Designing a minibinder against an IS110-family transposase domain

The surface that the binder covers is built from helices and loops of the target, and it mixes exposed hydrophobic side chains with a tyrosine and an aspartate. The target is a transposase IS116/IS110/IS902 C-terminal domain-containing protein from an uncultured Gammaproteobacteria bacterium, possibly just one domain of it, and the binder is a helical miniprotein of 81 residues. Every structure and outcome here is computed, and none rests on a binding measurement.

Target sequence: MQRSLEKGDLNKTLFSPKSEAFEALQYLVTRLEQLGKMRSGENNHLQASLNKATSKSIKTMLRAIDKQAQLVEDEIKTLVDNDKQLKHQVKLLLSIDGIGNKTAWAIIAYMGAISLFDNAKQVASFAGLNPKNNTIRNWH

Starting binder: MMSIEEKKKKVKKIEKRIVKAFSDMPIEKMIVKLFFKLFKKNLGSPQAIIVYELIKILVKRSLPEDQEELKEDLEELKELL

A model of the two together, with the target as the first chain:
Amino acid sequence: MQRSLEKGDLNKTLFSPKSEAFEALQYLVTRLEQLGKMRSGENNHLQASLNKATSKSIKTMLRAIDKQAQLVEDEIKTLVDNDKQLKHQVKLLLSIDGIGNKTAWAIIAYMGAISLFDNAKQVASFAGLNPKNNTIRNWH
Amino acid sequence: MMSIEEKKKKVKKIEKRIVKAFSDMPIEKMIVKLFFKLFKKNLGSPQAIIVYELIKILVKRSLPEDQEELKEDLEELKELL
């Protein structure tokens, strides 16, 4: 959460739970999941393909999708490395056995920029501010 | 004193009750199932406490009457930490 810098900063803190970095994370995670869905569809096409030229086209598309997914992941890593709050939250989640990078990013994007050790009341406030904002995936 | 295996059986029963509260909320249902998988995997370590707090936060997104019923389930889950 950004520190107060101006006379209106207190109001901004109470009603603006999202930083620019958090908002960027939501868009990037949504894009990454869109690319994953596209990849699954192309894999299904490849498994069903009986034509060499068609299979070649599908494989070329899979490589393009994988390249874009890697670029988006790299962008997320840079974003997280440059934001102290996101970096801390990702580190905490990664300490949990069974959580990898993509899952940690998705949890933060869905649950908001919430410190798990700071305040349960602060977490409840974030949840209440986004009742219509489904997820970064629009999972509703 | 309860063994890890006995704790996991209790967690499974608690999970079924909590997941039911999200029957009409498919995204939250998927997330709470993930959190219970992680809770069982981290049982016996301090990280299970973090996962418990994630579950508790997600339960606050359920309906108010479900939240009242789930208070006992959350306390039962906490006792396994």
């Amino acid at each position: 959460m950004q520190r107060s810098l101006e006379k209106g900063d207190l109001n901004k803190t109470l009603f603006s739970p999202k930083s620019e970095a958090f908002e960027a994370l939501q868009y990037l995670v949504t894009r990454l999941e869109q690319l994953g869905k596209m990849r699954s569809g192309e894999n299904n096409h490849l498994q069903a393909s009986l034509n060499k030229a068609t299979s070649k086209s599908i494989k070329t598309m899979l490589r393009a999708i994988d390249k874009q997914a890697q670029l988006v992941e790299d962008e997320i890593k840079t974003l997280v490395d440059n934001d102290k709050q996101l970096k801390h939250q990702v580190k905490l989640l990664l300490s949990i056995d069974g959580i990898g990078n993509k899952t940690a990013w998705a949890i933060i994007a869905y649950m908001g920029a919430i410190s798990l050790f700071d305040n349960a009341k602060q977490v409840a406030s974030f949840a209440g501010l986004n009742p219509k904002n489904n997820t970064i995936r629009n999972w509703h | 004193m309860m063994s890890i295996e006995e704790k996991k059986k209790k967690v499974k029963k608690i999970e079924k009750r909590i997941v039911k509260a999200f029957s009409d909320m498919p995204i939250e249902k998927m997330i709470v199932k993930l959190f219970f998988k992680l809770f069982k995997k981290n049982l016996g370590s301090p990280q299970a406490i973090i996962v418990y707090e994630l579950i508790k936060i997600l339960v606050k997104r359920s309906l108010p009457e479900d939240q009242e019923e789930l208070k006992e389930d959350l306390e039962e889950l906490k006792e396994l930490l």

At the start, the binder's second helix lies along target residues D97 to I99, I107, Y110 and W139, while its third reaches S95, I96, Y110, M111, L116 and F117. Each candidate makes one or more replacements in the binder and is compared with the reference, meaning the best design so far.

What does I27→T + V51→D do to the starting design? It is predicted to be very harmful, and the reference stays. Binder I27 rests on target Y110 and binder V51 on target I96, but the candidate has no reliable docked position. Both replacements make a hydrophobic contact residue more polar, and a charged aspartate beside I96 could be especially costly, although their effects cannot be separated.

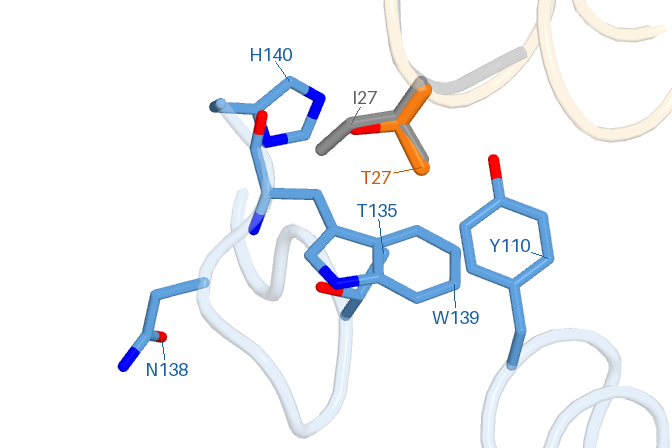
I27→T overlaid on the earlier pose near target Y110 and W139, with the old side chain gray, the new one orange and target residues blue. Throughout, dashed lines are the polar contacts of just the one model drawn; the discussion ignores those that don't recur across predictions.

How does K56→S, in the third helix, fare? It is predicted to be helpful and becomes the reference. Neither lysine nor serine keeps a contact with the target, so local chemistry does not explain the gain. The binder does shift: its I50 and E53 reach target L10, and its L54 leaves target L116 for L93.

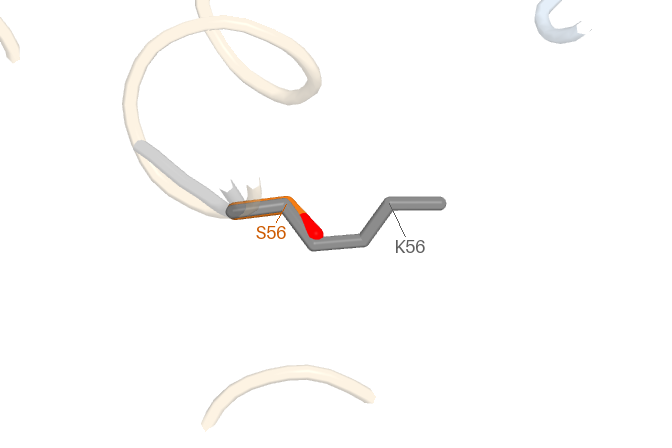
K56→S, with no target residue close enough to draw.

What follows from I31→V + L54→F? The pair is predicted to be strongly harmful and is dropped. Shortened to valine, binder position 31 keeps target Y110 but loses I136. The phenylalanine keeps target L93 and adds L116, F117 and A120, while binder Q47 leaves target S95 and binder I50 leaves target L10 and L92. The new ring contacts may come at the price of a poorer seat for the helix.

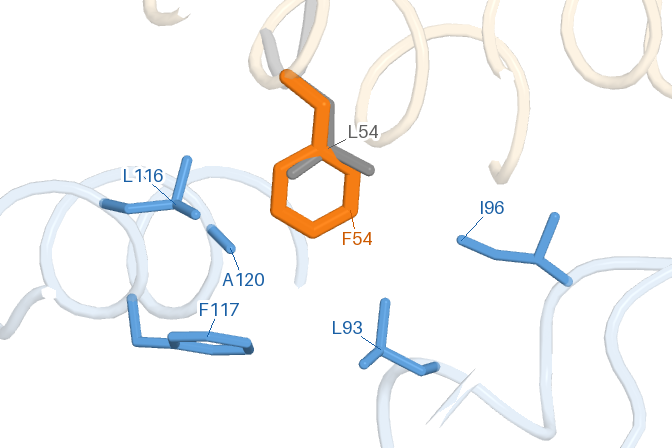
L54→F among target L93, I96, L116, F117 and A120.

Does Q47→E + R61→Q matter? It is predicted to be harmless, with no gain, so the reference is unchanged. Glutamate lies against target S95 and I96 just as binder Q47 does. Binder R61 contacts target F15 and I114 and forms a salt bridge with D118, whereas glutamine only grazes S115. That salt bridge therefore seems dispensable.

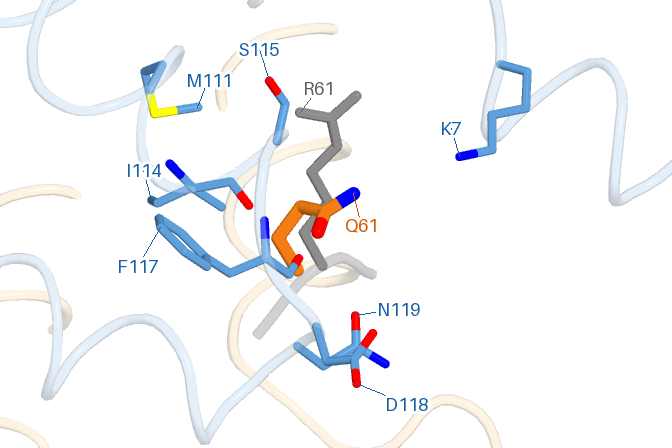
R61→Q near target I114, S115 and D118.

And E28→K + M30→F + N42→Q, all in the second helix? Here the change is predicted to be severely harmful, and it is discarded. No dependable pose emerges. In the reference, binder E28 only brushes target Y110 and V123, and binder M30 has no lasting contact, but binder N42 hydrogen-bonds to the backbone of target D97. A longer amide might misplace that bond, though the charge reversal or the new ring could also be responsible.

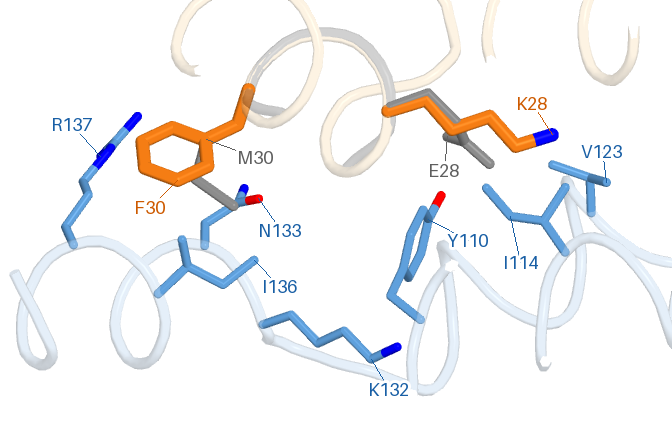
E28→K + M30→F overlaid on the earlier pose near target Y110, V123 and I136.

What comes of I31→M + I57→Q? This candidate is predicted to be helpful and takes over as the reference. Binder I31 touches target Y110 and I136, while the more flexible methionine spreads across I107, Y110 and M111. Binder position 57 trades packing on target N11, F15 and M111 for a hydrogen bond to S115. As the pose adjusts, binder R61 bonds to the backbone of target Y110 and the contacts with target L10 lapse. Either replacement could supply the gain.

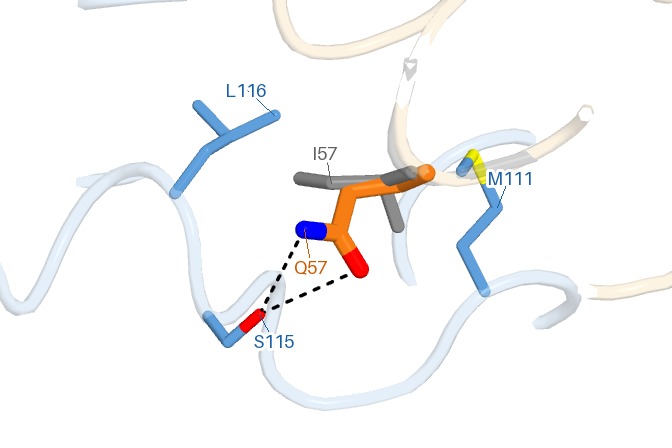
I57→Q beside target M111, S115 and L116.

How does E53→Q + R61→M compare? It is predicted to be harmless but no better, and is not kept. Binder position 53 moves from target L116 to N119, and binder I49 picks up target F126. Methionine cannot make the arginine's hydrogen bond to the backbone of target Y110 and only skims N11 and Y110. Again, the arginine's polar contacts appear replaceable.

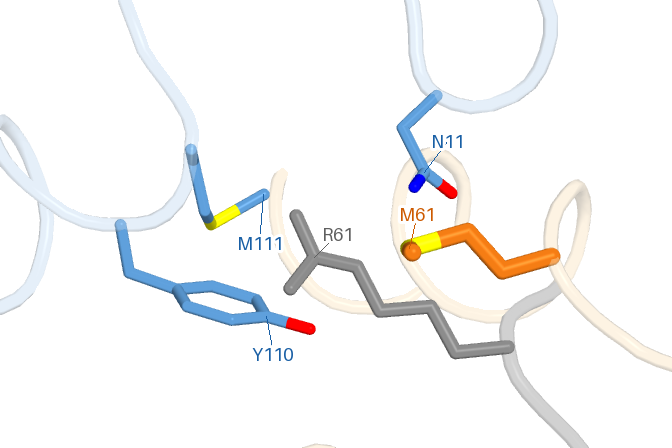
R61→M near target N11, Y110 and M111.

What about P64→G, in the loop after the third helix? The swap is predicted to be harmless, and the reference holds. Glycine allows far more backbone freedom than proline, but neither residue stays in contact with the target, which may be why little changes beyond a shift in pose.

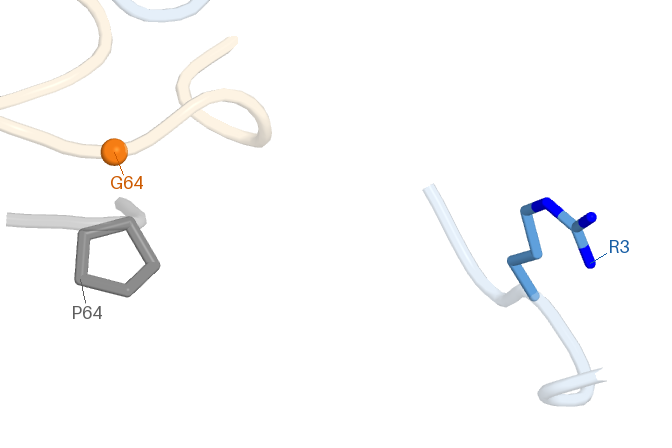
P64→G with target R3.

Where does L58→H + R61→L + S62→T lead? It is predicted to be helpful, giving a new reference. Binder L58 hardly reaches target Y110 and M111, whereas histidine both packs against Y110 and hydrogen-bonds to it. Leucine at binder position 61 leaves Y110 to settle on target I114, S115 and D118, and the threonine lightly touches Y110 and I114, where serine had no stable contact. Binder I27 and E28 lose their hold on Y110. A polar ring plausibly suits the tyrosine, and leucine the nonpolar I114, but the credit belongs to the set.

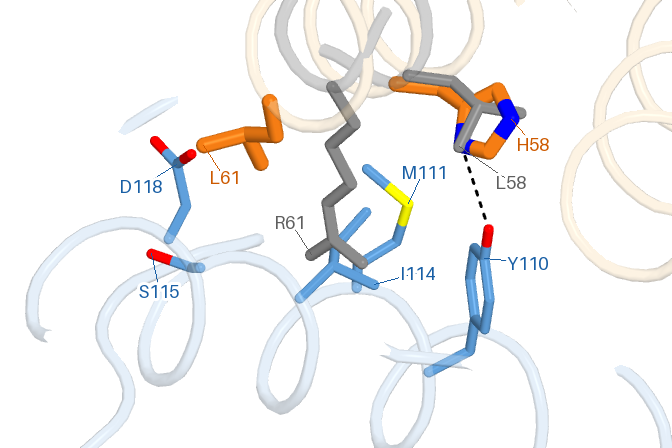
L58→H + R61→L against target Y110, M111, I114, S115 and D118.

What is the effect of D24→R + M31→R + E53→L? The combination is predicted to be highly harmful and is set aside. Binder loop position 24 makes no steady contact either way. Arginine at position 31 still lies on target Y110, but brings a charge to a largely hydrophobic area. The binder docks differently, with position 53 moving from target L10, which it touches again in this reference, to V123 and W139. No single cause stands out.

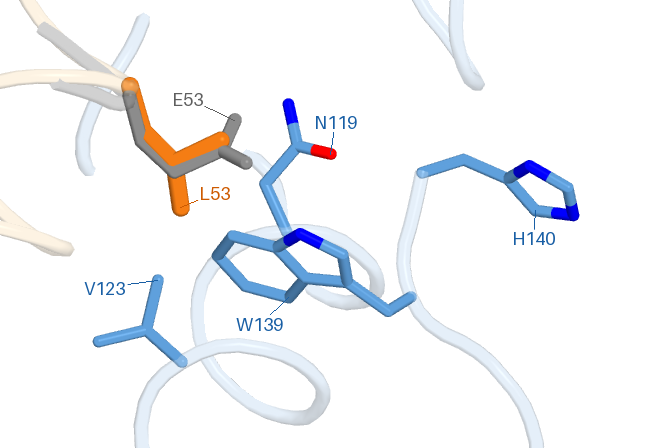
E53→L near target N119, V123 and W139.

How does E28→D + K41→Q + I50→V turn out? It is predicted to be harmful, so the reference remains. The aspartate gains a hydrogen bond to target Y110, which binder E28 only grazes. However, binder K41 lies against target D97 and G98, and glutamine scarcely reaches them. Valine keeps target I96 but exchanges L10 for L92. Losing a positive charge beside D97, or shortening binder I50, may outweigh the new bond.

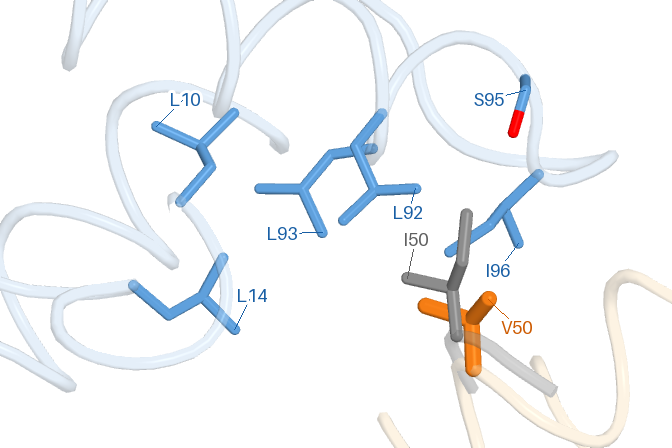
I50→V near target L10, L92 and I96.

What happens with F35→Q + L38→Q + K78→I? The result is predicted to be very harmful, and the candidate is rejected. Binder F35 covers target I107 and M111, binder L38 covers target G98 and I99, and binder K78 has no regular partner. After the replacements the binder finds no convincing placement. The likeliest reading is that polar amides cannot stand in for hydrophobic side chains on this patch.

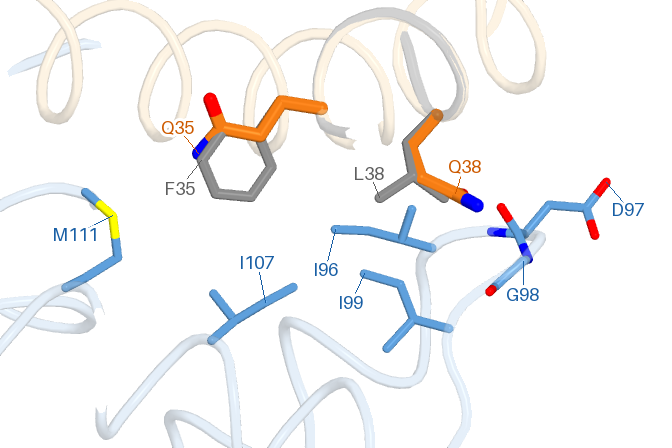
F35→Q + L38→Q overlaid on the earlier pose by target G98, I99, I107 and M111.

What does K78→E do on its own? Reversing this charge is predicted to be harmless, and the reference stays. This position in the binder's fourth helix has no persistent target contact with either side chain. Its tolerance points toward positions 35 and 38 as the previous candidate's trouble, although isoleucine itself is not tested alone.

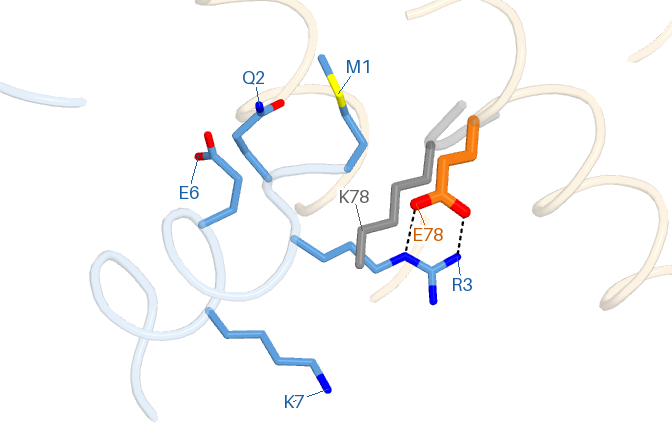
K78→E with target R3, E6 and K7.

And K71→E + K78→E together? They too are predicted to be harmless, and neither is carried forward. The pose shifts, but neither binder position engages the target before or after. Charge on this part of the fourth helix seems to count for little.

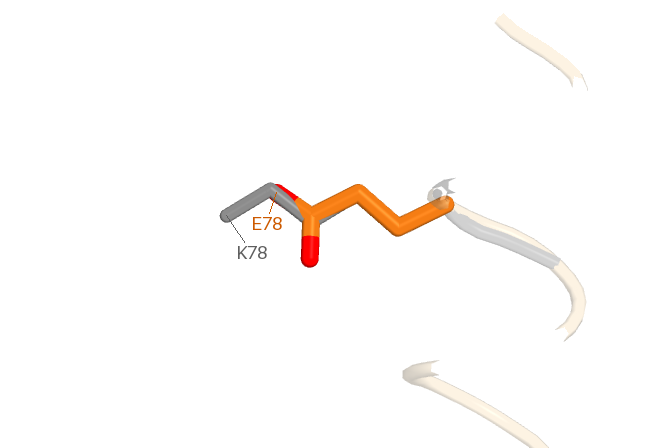
K78→E, with no target residue within drawing range.

How does N42→V + I49→W + E53→F perform? It is predicted to be strongly harmful and is not adopted. Valine cannot form binder N42's hydrogen bond to the backbone of target D97 and only brushes I96. The tryptophan grazes target L5 and E6 instead of L10, while the phenylalanine extends position 53 from target L10 to L14 and F15. Binder K41 acquires a bond to the D97 backbone, but both it and binder L38 leave target G98. Added aromatic bulk does not appear to make up for disturbing this loop.

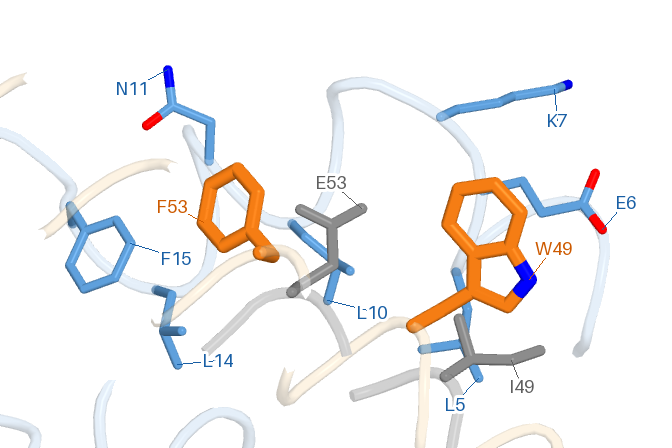
I49→W + E53→F near target L5, E6, L10, L14 and F15.

What does E28→L + H58→L bring? The prediction is that it is harmful, leaving the reference in place. Binder position 28 exchanges a faint contact with target Y110 for one with I114. Leucine at position 58 packs on target M111, giving up the histidine's packing and hydrogen bond with Y110, although binder I27 returns to that tyrosine. This supports a role for H58 without isolating it.

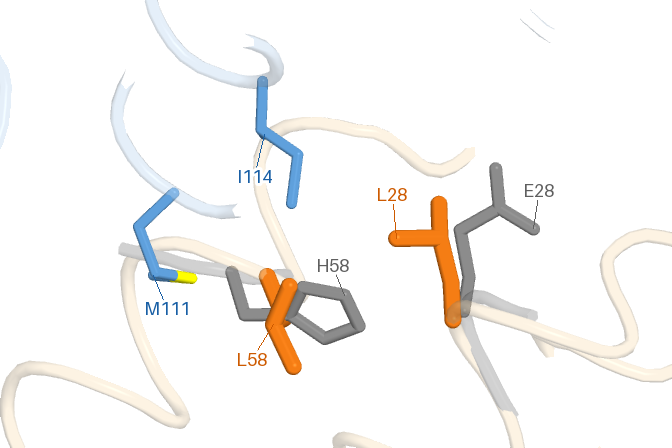
E28→L + H58→L near target M111 and I114.

What is the outcome of E28→Y + K41→G + Q57→E? It is predicted to be harmful and is passed over. The tyrosine reaches target V123 where binder E28 brushes Y110, and binder position 57 rests on target F15 as either glutamine or glutamate. Glycine loses target G98 and keeps only a trace of contact with D97. Removing the lysine is a plausible cause, as is a less stable helix or a charge placed against F15.

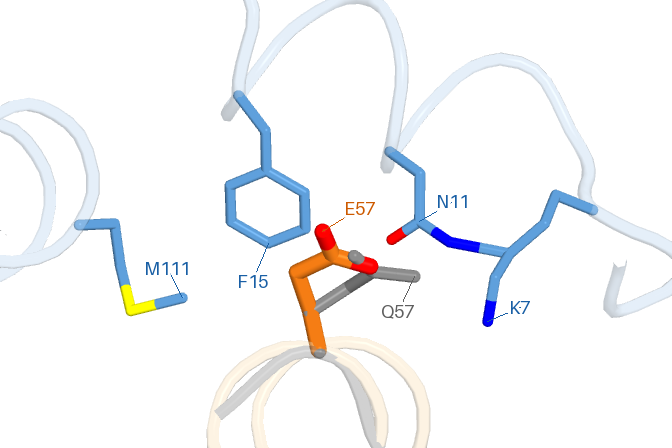
Q57→E near target K7, N11, F15 and M111.

How about P26→F + L54→Y? This pair is predicted to be harmless, without displacing the reference. Binder position 26 has no steady target contact in either form. Binder L54 now sits on target I107, and tyrosine keeps that contact while adding L93 and M111. A ring can evidently fit here, so the earlier loss with phenylalanine may reflect its companion I31→V or that design's pose.

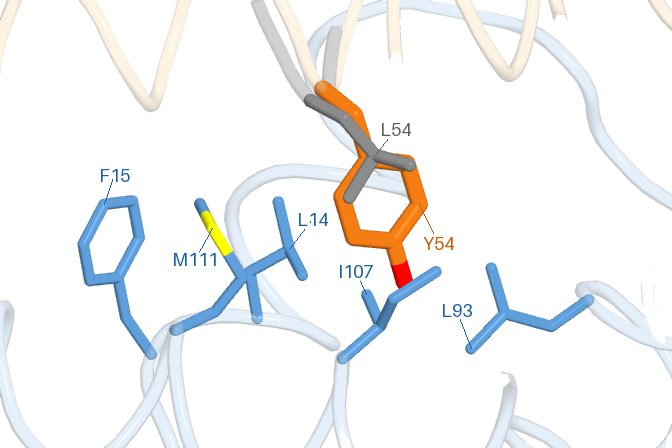
L54→Y among target L93, I107 and M111.

What does D66→G change? It is predicted to be harmless, and the reference is retained. The pose moves, but this binder loop position makes no sustained contact as aspartate or glycine, much like nearby position 64.

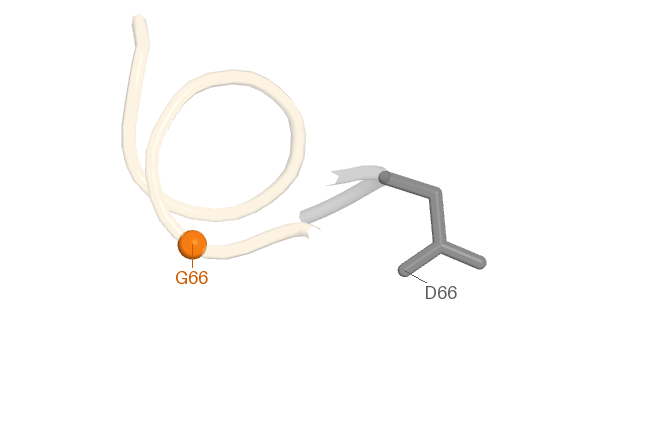
D66→G, with no target residue near enough to show.

The best design overall carries I31→M + K56→S + I57→Q + L58→H + R61→L + S62→T. It is predicted to be much better than the start, with a confidently modelled interface.

Final binder: MMSIEEKKKKVKKIEKRIVKAFSDMPIEKMMVKLFFKLFKKNLGSPQAIIVYELISQHVKLTLPEDQEELKEDLEELKELL

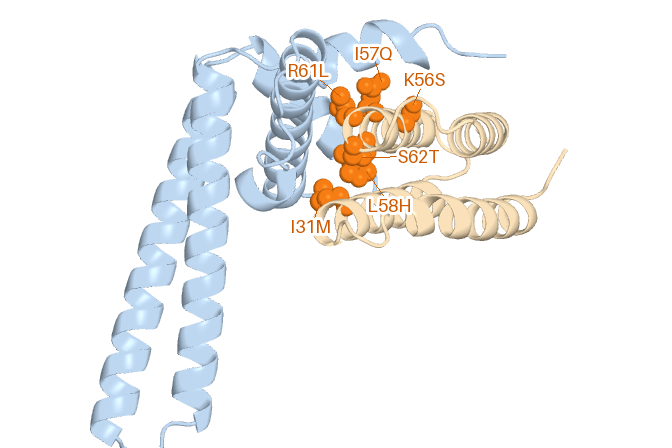
The whole final complex, with the target pale blue, the binder pale orange and side chains that differ from the start as orange spheres.

The predictions favor a hydrophobic core with a few well-placed polar side chains, though most of the evidence comes from grouped replacements. The core sets binder F35 and L54 on target I107, binder L38 on target G98 and I99, and binder I50 and V51 on target I96. At the target's D97, the models favor a long, positive K41 and a short amide, N42, that bonds to the backbone. Target Y110 is best served by a flexible nonpolar M31 and a hydrogen-bonding ring, H58, with binder L61 covering target I114 nearby. At the rim, binder Q47, E53 and Q57 can stay polar, and serine is favored over lysine at position 56 for reasons the contacts leave unclear.

The predictions argue against polar or charged side chains at binder positions 31, 35, 38 and 51, against giving up K41, N42 or H58, and against assuming that large hydrophobic residues at 49 and 53 will help. Every candidate that replaces E28 also fares worse, though never with that replacement alone. The changes tried at loop positions 64 and 66, and the charge reversals at 71 and 78, are expected to make little difference.